Side-chain swaps in an antibody against a winged helix DNA-binding protein

The target, a winged helix DNA-binding protein from Gammaproteobacteria: MSIDIQLKPQFLDSAPDNSTLTHLAIICGALKYCLGSAKTMSFIKLTYIFDKTLNLEANAFSSKITLSSWNIDNDFKKSLIMAESNGFIELLTDKASKEIRISPTDKGDIYLSSVETHQAFVNYLEYLKEIKIPENRFNNLIIRS

The starting antibody Fv, with each chain numbered sequentially: VH: QVQLQESGPGLVKPSETLSLTCTVSGFFSTTAHWHWVRQAPGKGLEWLGVIFREGITDYNTPFTSRLTISVDTSKNQFSLKLSSVTAADTAVYYCARELGLSLLHWGQGTLVTVSS VL: EIVLTQSPDFQSVTPKEKVTITCRASQSVSSYLHWYQQKPDQSPKLLIKHADELASGIPSRFSGSGSGTDFTLTINSLEAEDAATYYCQQDLSNPFTFGQGTKLEIK

Predicted complex (target, then binder):
């Protein structure tokens, strides 16, 4: 599914929590607010942030991170591919390790700016602004499918 | 569209401080990293350092005692100060923007000559 | 610090020919290797990012390959406007380092 992004803030007022637009806002928001000094975000970190943000889980990032506290589902993978195919993110694969990393794009940052104050997304974006988890918390973790 | 423009004095005396400003027009993203790179006449490119919009810096080792990079988010500017300059600091100075990987946006460059 | 060594330092090339420039890193940079073009009196311009990904707006005659320590920039069917100096650059670790440059001239 491709996304034709010409949306105005008022058009987004009725977006549901699990909508494609909500998923895009969370993905772009994670890259804007949670990347810190890193250039790209690991797939596992973005997966974890997406899951916890979509559910607005309390205290998800103040304690020990465990793999048993998140799931990778088809909706996330579909939303990630859709974001990439429409230029909101860039997927980078290390040819040796096959690690997938996610890079922000100007188009994704511009989209986020257009929806950043919208009532439908503000709670998710405020949640993302509070996340202070460095990439090394996710080192050596293995994603189970 | 993001554009970068260097400004500052083109001539600096030895032992003084070289001071440059990069003005960013367009989107001043917190996900971008902001760099200074220089090129002595007829020479290659030399990375000087980086600053995040939040003020965190990392400097190339030879410059750690002389280099200060700072940001003024109210003006969408970041700046370079290089103290105790010598003729070896004569170069074209570029500011550059990194988003994700690589230095995608570059200023046009400004020549700074260190001469008595 | 990761040293990048380009080869050749200089090459004079006939239009329409294929040009190959190599970059060797002193230690693995994985795929964190980028290529820039710099024409006289201009700032550098990104050509290839992440070893083999063509930057937006760059002609398809440019391509990159490699990983680890050995990388190649290729220009298929050289055009007159391609006369420039080409630099590789790594950003796996700070400090960012550049190769010494390869100057291409048109015969």
């Amino acid at each position: 599914m491709s996304i034709d992004i010409q949306l105005k803030p008022q058009f987004l007022d009725s977006a549901p929590d699990n909508s494609t637009l909500t998923h895009l806002a969370i993905i772009c928001g994670a890259l804007k607010y949670c990347l810190g000094s890193a250039k790209t975000m690991s797939f596992i970190k973005l997966t974890y942030i997406f899951d916890k943000t979509l559910n607005l889980e309390a205290n998800a990032f103040s304690s020990k991170i465990t793999l048993s506290s998140w799931n990778i589902d088809n909706d996330f993978k579909k939303s990630l591919i859709m974001a990439e195919s429409n230029g909101f993110i860039e997927l980078l694969t290390d040819k040796a390790s096959k690690e997938i990393r996610i890079s922000p794009t100007d188009k994704g940052d511009i989209y986020l700016s257009s929806v950043e104050t919208h009532q439908a997304f503000v709670n998710y974006l405020e949640y993302l602004k509070e996340i202070k988890i460095p990439e090394n918390r996710f080192n050596n973790l293995i994603i189970r499918s | 569209q993001v554009q970068l423009q260097e400004s500052g004095p083109g001539l600096v005396k030895p032992s003084e401080t070289l001071s440059l400003t990069c003005t960013v027009s367009g989107f001043f993203s917190t996900t971008a990293h902001w760099h200074w790179v220089r090129q002595a006449p007829g020479k290659g490119l030399e990375w000087l350092g980086v600053i995040f919009r939040e003020g965190i810096t990392d400097y190339n080792t030879p410059f750690t005692s002389r280099l200060t990079i700072s940001v003024d988010t109210s003006k969408n500017q970041f700046s370079l100060k290089l103290s105790s300059v010598t003729a070896a600091d004569t170069a074209v100075y570029y500011c550059a923007r990194e988003l994700g990987l690589s230095l995608l946006h570059w200023g046009q460059g400004t020549l700074v000559t260190v001469s008595s | 610090e990761i040293v990048l060594t380009q080869s050749p330092d200089f090459q004079s090339v006939t239009p329409k020919e294929k040009v190959t420039i190599t970059c060797r890193a002193s230690q693995s940079v994985s795929s964190y290797l980028h290529w820039y073009q710099q024409k006289p009196d201009q700032s550098p311009k990104l050509l290839i990012k992440h070893a083999d990904e063509l930057a937006s707006g760059i002609p398809s005659r440019f391509s990159g390959s490699g990983s680890g320590t050995d990388f190649t920039l290729t220009i298929n069917s050289l055009e007159a406007e391609d006369a420039a100096t080409y630099y590789c650059q790594q950003d796996l670790s700070n400090p960012f380092t550049f190769g010494q440059g390869t100057k291409l001239e048109i015969k």

Nothing here is measured: every structure and every outcome is a computed prediction.

1. Q: Suppose the starting design, our first template, takes heavy-chain H33L and L99T. Would that be an upgrade for binding?
A: No, a predicted downgrade. Heavy-chain His33 rests against target Lys39, and heavy-chain Leu99 covers target Pro104, Thr105 and Asp106. The variant cannot be placed reliably on the target. Losing the ring or shortening the leucine may spoil the fit, but the two effects cannot be separated.

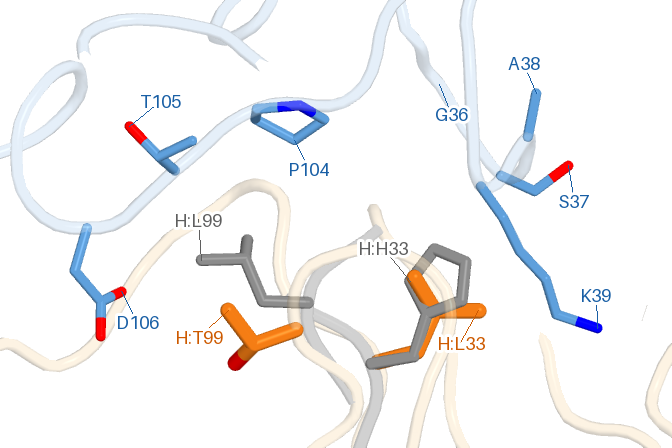
Heavy-chain H33L and L99T overlaid on the template's pose near target Lys39 and Pro104 to Asp106, with old side chains gray, new ones orange and target residues blue. Here and below, any dashes link polar atoms that lie close in one sampled model; the discussion ignores those that don't recur across predictions.

2. Q: Assuming the heavy-chain S29V and L101H variant were built, would it beat the template at binding?
A: Probably not; it is predicted to fall short. Heavy-chain Ser29 hydrogen-bonds to target Asp109, while heavy-chain Leu101 lies against target Lys39, Thr40 and Leu92. The new contacts are uncertain. Valine lacks the bonding hydroxyl and histidine brings a rigid polar ring, so either could be responsible.

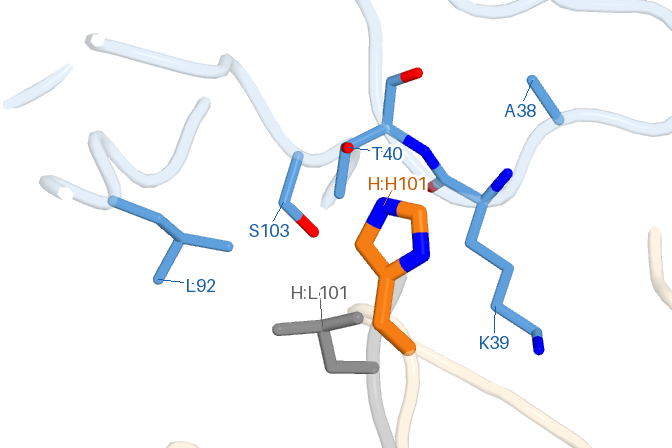
Heavy-chain L101H overlaid on the template's pose beside target Lys39, Thr40 and Leu92.

3. Q: Verdict on light-chain D91I?
A: Detrimental, by prediction. Asp91, in CDR-L3, only grazes target Lys39, yet the isoleucine variant has no dependable bound structure. A negative charge near that lysine may matter even without close contact.

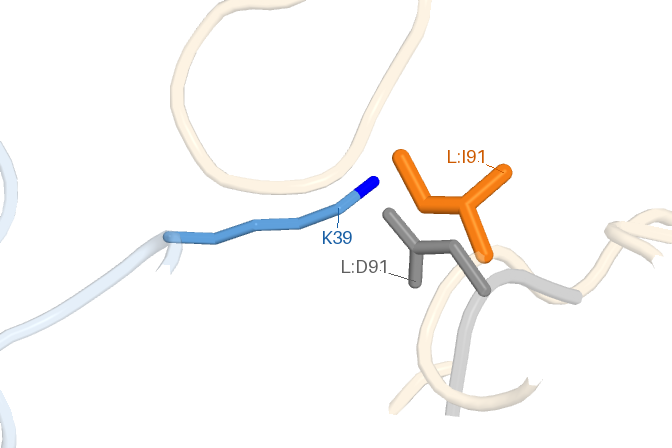
Light-chain D91I beside target Lys39.

4. Q: Does heavy-chain R97I leave binding intact?
A: No, it impairs predicted binding. Arg97, in CDR-H3, forms a salt bridge with target Asp106. Where isoleucine would sit is unclear, but a short, uncharged side chain cannot make that bridge, which probably explains the loss.

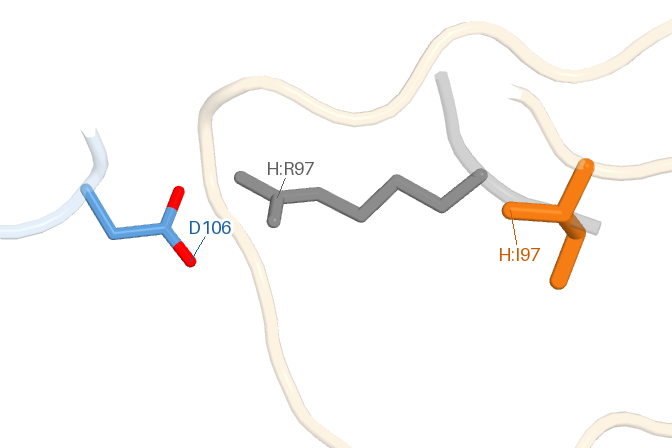
Heavy-chain R97I beside target Asp106.

5. Q: Suppose someone swaps in heavy-chain F52K. Would that be an upgrade?
A: Yes, a predicted upgrade, and it becomes the template. Phe52, in CDR-H2, presses against target Ser37, which the lysine only brushes. Elsewhere, heavy-chain Arg53 settles against target Gly36 and light-chain Asp91 gains a salt bridge to target Lys39, while heavy-chain His33 loses its contact with that lysine. The benefit may come from a flexible side chain letting the antibody resettle around this target loop.

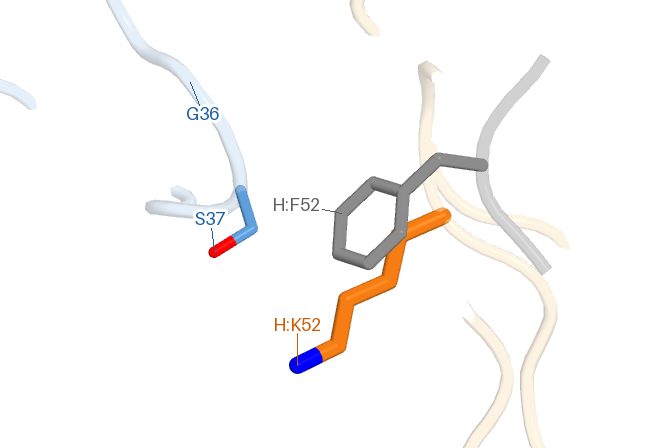
Heavy-chain F52K near target Gly36 and Ser37.

6. Q: If the heavy-chain E98Q variant were built, would it outdo the template?
A: Probably not; it is computed to fall far short. Glu98, in CDR-H3, lies along target Lys39 and forms a salt bridge with it. Glutamine keeps nearly the same shape but gives no trustworthy complex, which points to the charge as the essential feature.

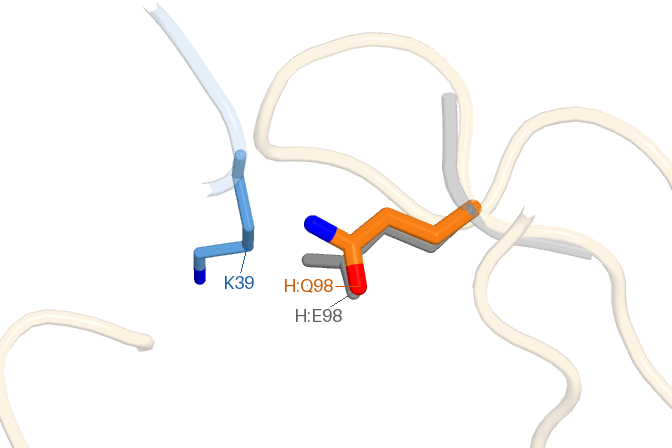
Heavy-chain E98Q overlaid on the template's pose beside target Lys39.

7. Q: Verdict on heavy-chain R97H with G100W?
A: Strongly detrimental to predicted binding. In CDR-H3, Arg97 pairs with target Asp106, and Gly100 skims target Lys39, Thr40 and Ser103. The variant's placement is unresolved. Histidine, shorter and mostly neutral, probably gives up the salt bridge, and tryptophan may crowd the interface; neither can be blamed alone.

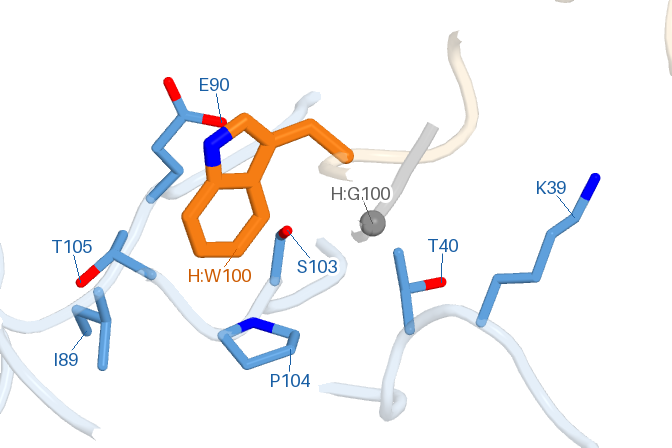
Heavy-chain G100W overlaid on the template's pose among target Lys39, Thr40, Glu90 and Ser103.

8. Q: Does heavy-chain R53P leave binding intact?
A: Yes, and predicted binding improves, so the swap joins the template. Arg53, in CDR-H2, leans on target Leu35 and Gly36 and hydrogen-bonds to the target backbone at Gly36 and Ala38. Proline keeps only a faint touch on Gly36. However, heavy-chain His33 now bonds to the backbone of target Ser37 and regains its contact with target Lys39. Proline may stiffen its loop in a shape that lets the histidine engage.

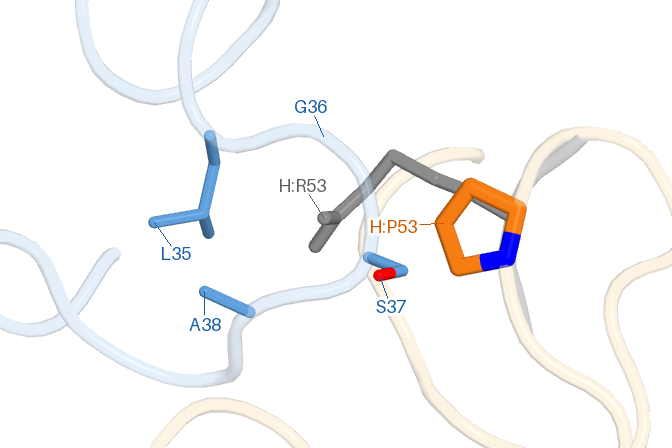
Heavy-chain R53P beside target Leu35 to Ala38.

9. Q: Suppose heavy-chain I56T and G100R go in together. Is that an upgrade?
A: No, a large predicted downgrade. Heavy-chain Ile56 lightly touches target Ser37, and heavy-chain Gly100 just reaches target Lys39, Thr40, Ser103 and Pro104. No reliable arrangement emerges for the variant. Arginine's bulk and positive charge near Lys39 are plausible causes, though threonine may contribute.

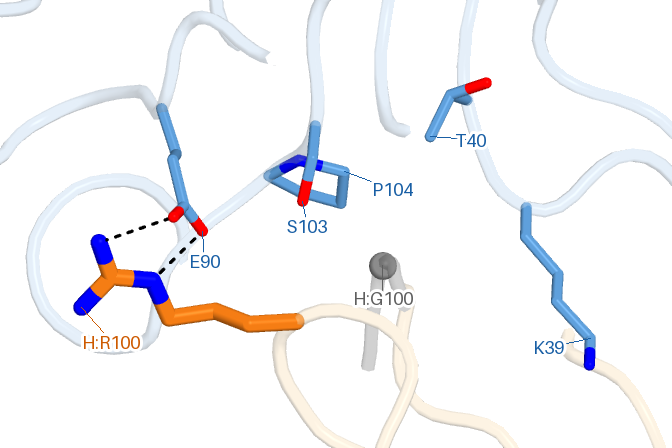
Heavy-chain G100R among target Lys39, Thr40, Ser103 and Pro104.

10. Q: Assuming the heavy-chain G100Y variant were built, would it beat the template?
A: Probably not; its predicted binding is far weaker. The glycine lies where target Lys39 and Thr40 neighbor Ser103 and Pro104, and with tyrosine there the antibody finds no convincing position. This single swap suggests that glycine's slight contacts reflect a tight space with no room for a large side chain.

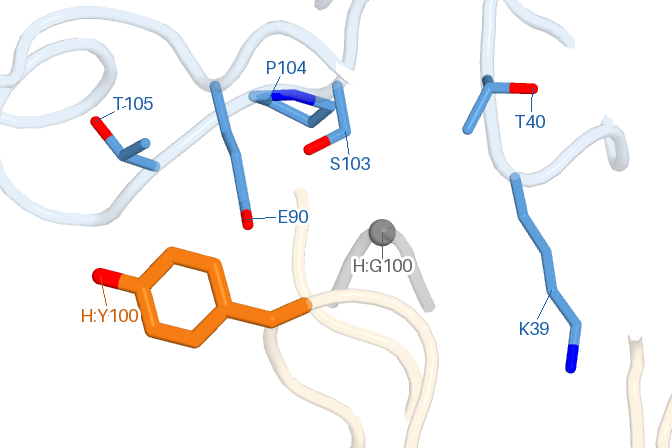
Heavy-chain G100Y among target Lys39, Thr40, Ser103 and Pro104.

11. Q: Verdict on heavy-chain S29Y with T30D?
A: Highly detrimental, as modelled. In CDR-H1, Ser29 hydrogen-bonds to target Asp109 and Thr30 grazes target Lys32. The replacements cannot be located with confidence. Tyrosine may be too long to preserve the bond, or the added aspartate may repel target Asp109.

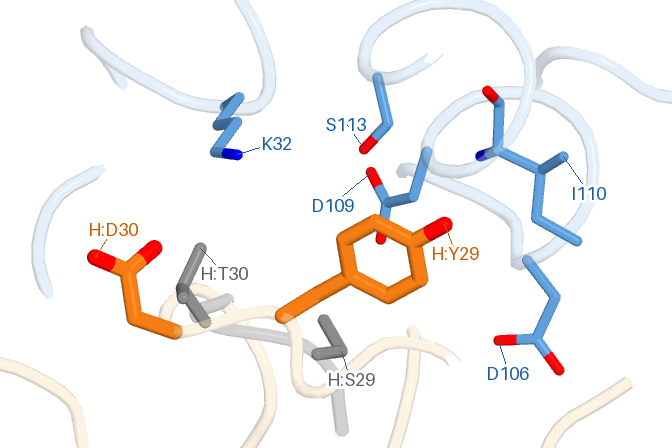
Heavy-chain S29Y and T30D near target Lys32, Asp106 and Asp109.

12. Q: Does heavy-chain I56T on its own leave binding intact?
A: No, it weakens predicted binding. The isoleucine's light touch on target Ser37 gives way to no consistent contact, although heavy-chain Glu54 now rests on that serine. These small changes do not readily explain the result. The loss is milder than in variant 9, suggesting that G100R adds harm there.

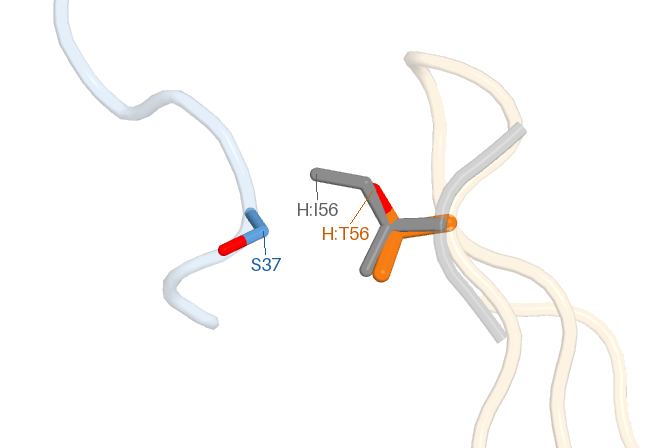
Heavy-chain I56T near target Ser37.

13. Q: Suppose someone swaps in heavy-chain H33F. Would binding get an upgrade?
A: No, a steep downgrade is predicted. His33, in CDR-H1, both lies against target Lys39 and hydrogen-bonds to the backbone of target Ser37. The variant has no well-defined binding mode. Phenylalanine offers a ring but no nitrogen for that bond, so histidine's polarity and compact size probably matter.

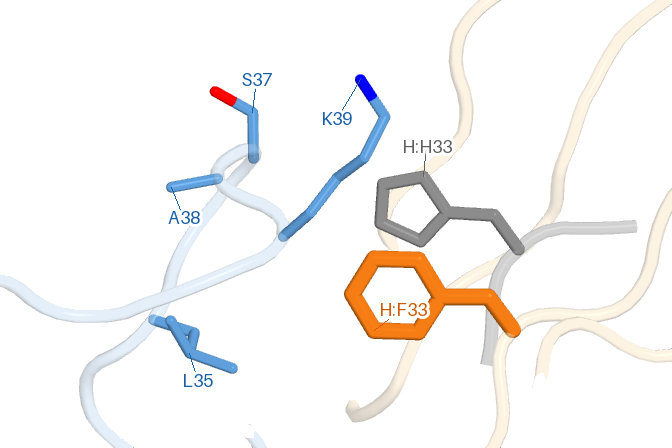
Heavy-chain H33F beside target Ser37, Ala38 and Lys39.

14. Q: If a variant with heavy-chain G100R and light-chain E53M were built, would it beat the template?
A: Probably not; it is expected to trail badly. Heavy-chain Gly100 skirts target Lys39 and its neighbors, while light-chain Glu53 brushes target Leu91 and Leu92. The new geometry is uncertain and the swaps are not separated, but the result fits every other variant that puts bulk at heavy-chain position 100.

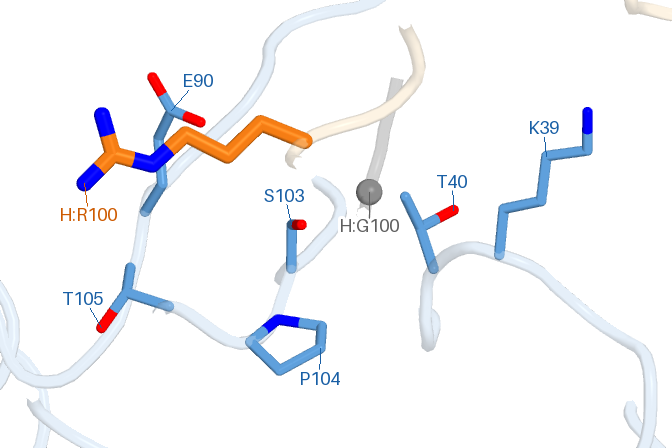
Heavy-chain G100R near target Lys39, Thr40, Glu90 and Ser103.

15. Q: Verdict on light-chain E53I with F96Y?
A: Beneficial, by prediction, and both enter the template. In CDR-L3, Phe96 scarcely reaches target Lys39, whereas tyrosine, with its added hydroxyl, hydrogen-bonds to it. In CDR-L2, Glu53 grazes target Leu91 and Leu92, and isoleucine grazes only Leu92. The new bond may help, as may removing a negative charge that sits near target Glu90 in the starting design. Neither swap earns the credit alone.

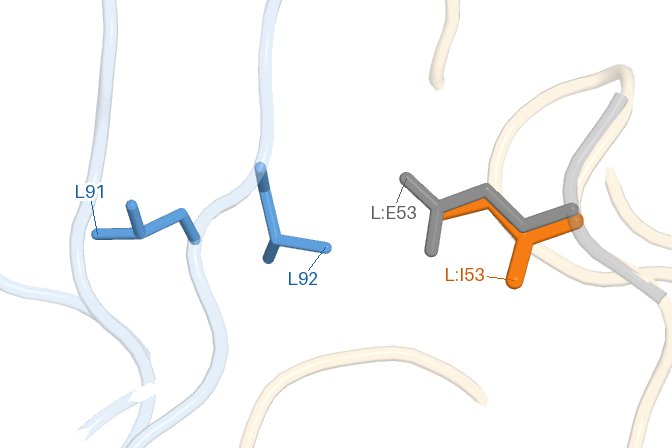
Light-chain E53I beside target Leu91 and Leu92.

16. Q: Does heavy-chain L101Q leave binding intact?
A: Yes, predicted binding is essentially untouched, and the template keeps leucine. Leu101, in CDR-H3, contacts target Lys39, Thr40 and Leu92, while glutamine holds on to Leu92 alone. A flexible polar side chain apparently suffices here.

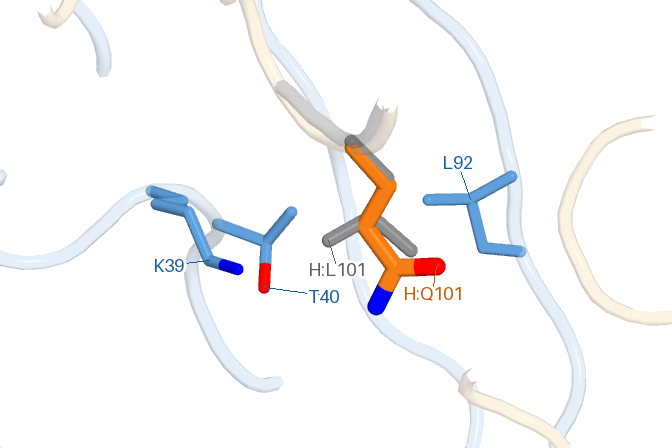
Heavy-chain L101Q among target Lys39, Thr40 and Leu92.

17. Q: Suppose light-chain D52F goes in. Would that be an upgrade?
A: No, the prediction is more of a wash, and the template stays as it is. Asp52, in CDR-L2, forms a salt bridge with target Lys95, whereas phenylalanine lies against that lysine. The new packing may roughly repay the lost charge pairing.

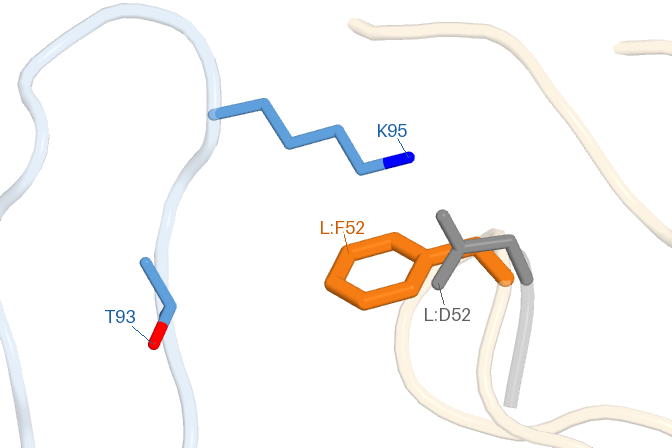
Light-chain D52F near target Thr93 and Lys95.

The best design carries heavy-chain F52K and R53P with light-chain E53I and F96Y. It is predicted to bind far better than the start, through a confidently modelled interface.

Its sequence: VH: QVQLQESGPGLVKPSETLSLTCTVSGFFSTTAHWHWVRQAPGKGLEWLGVIKPEGITDYNTPFTSRLTISVDTSKNQFSLKLSSVTAADTAVYYCARELGLSLLHWGQGTLVTVSS VL: EIVLTQSPDFQSVTPKEKVTITCRASQSVSSYLHWYQQKPDQSPKLLIKHADILASGIPSRFSGSGSGTDFTLTINSLEAEDAATYYCQQDLSNPYTFGQGTKLEIK

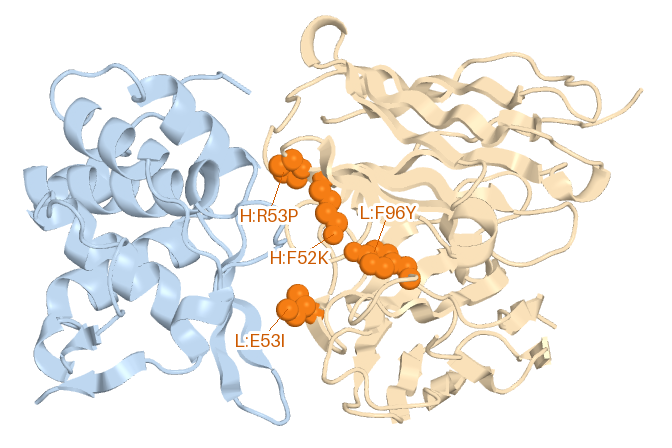
The final complex, with the target pale blue, the antibody pale orange and the side chains that differ from the start as orange spheres.

What does this target want from a binder? Above all, the predictions favor a polar, acidic setting for target Lys39. Heavy-chain Glu98 and light-chain Asp91 supply salt bridges, light-chain Tyr96 adds a hydrogen bond, and heavy-chain His33 lies alongside while bonding to the nearby target backbone. On the target's acidic helix, they favor a positive partner for Asp106, heavy-chain Arg97, and small hydroxyl side chains for Asp109, heavy-chain Ser29 and Thr31, although neither of those two is varied alone.

Beside target Gly36 and Ser37, the predictions prefer lysine, proline and isoleucine at heavy-chain positions 52, 53 and 56, perhaps for how they seat their neighbors. Heavy-chain Leu99 covers the target's Pro104 loop, and light-chain Lys49 pairs with target Glu90. There is some latitude at heavy-chain 101, which accepts glutamine, and light-chain 52, which accepts phenylalanine. The predictions argue against bulk at heavy-chain Gly100, a nonpolar replacement for heavy-chain His33, and neutralizing the charged partners of target Lys39 and Asp106.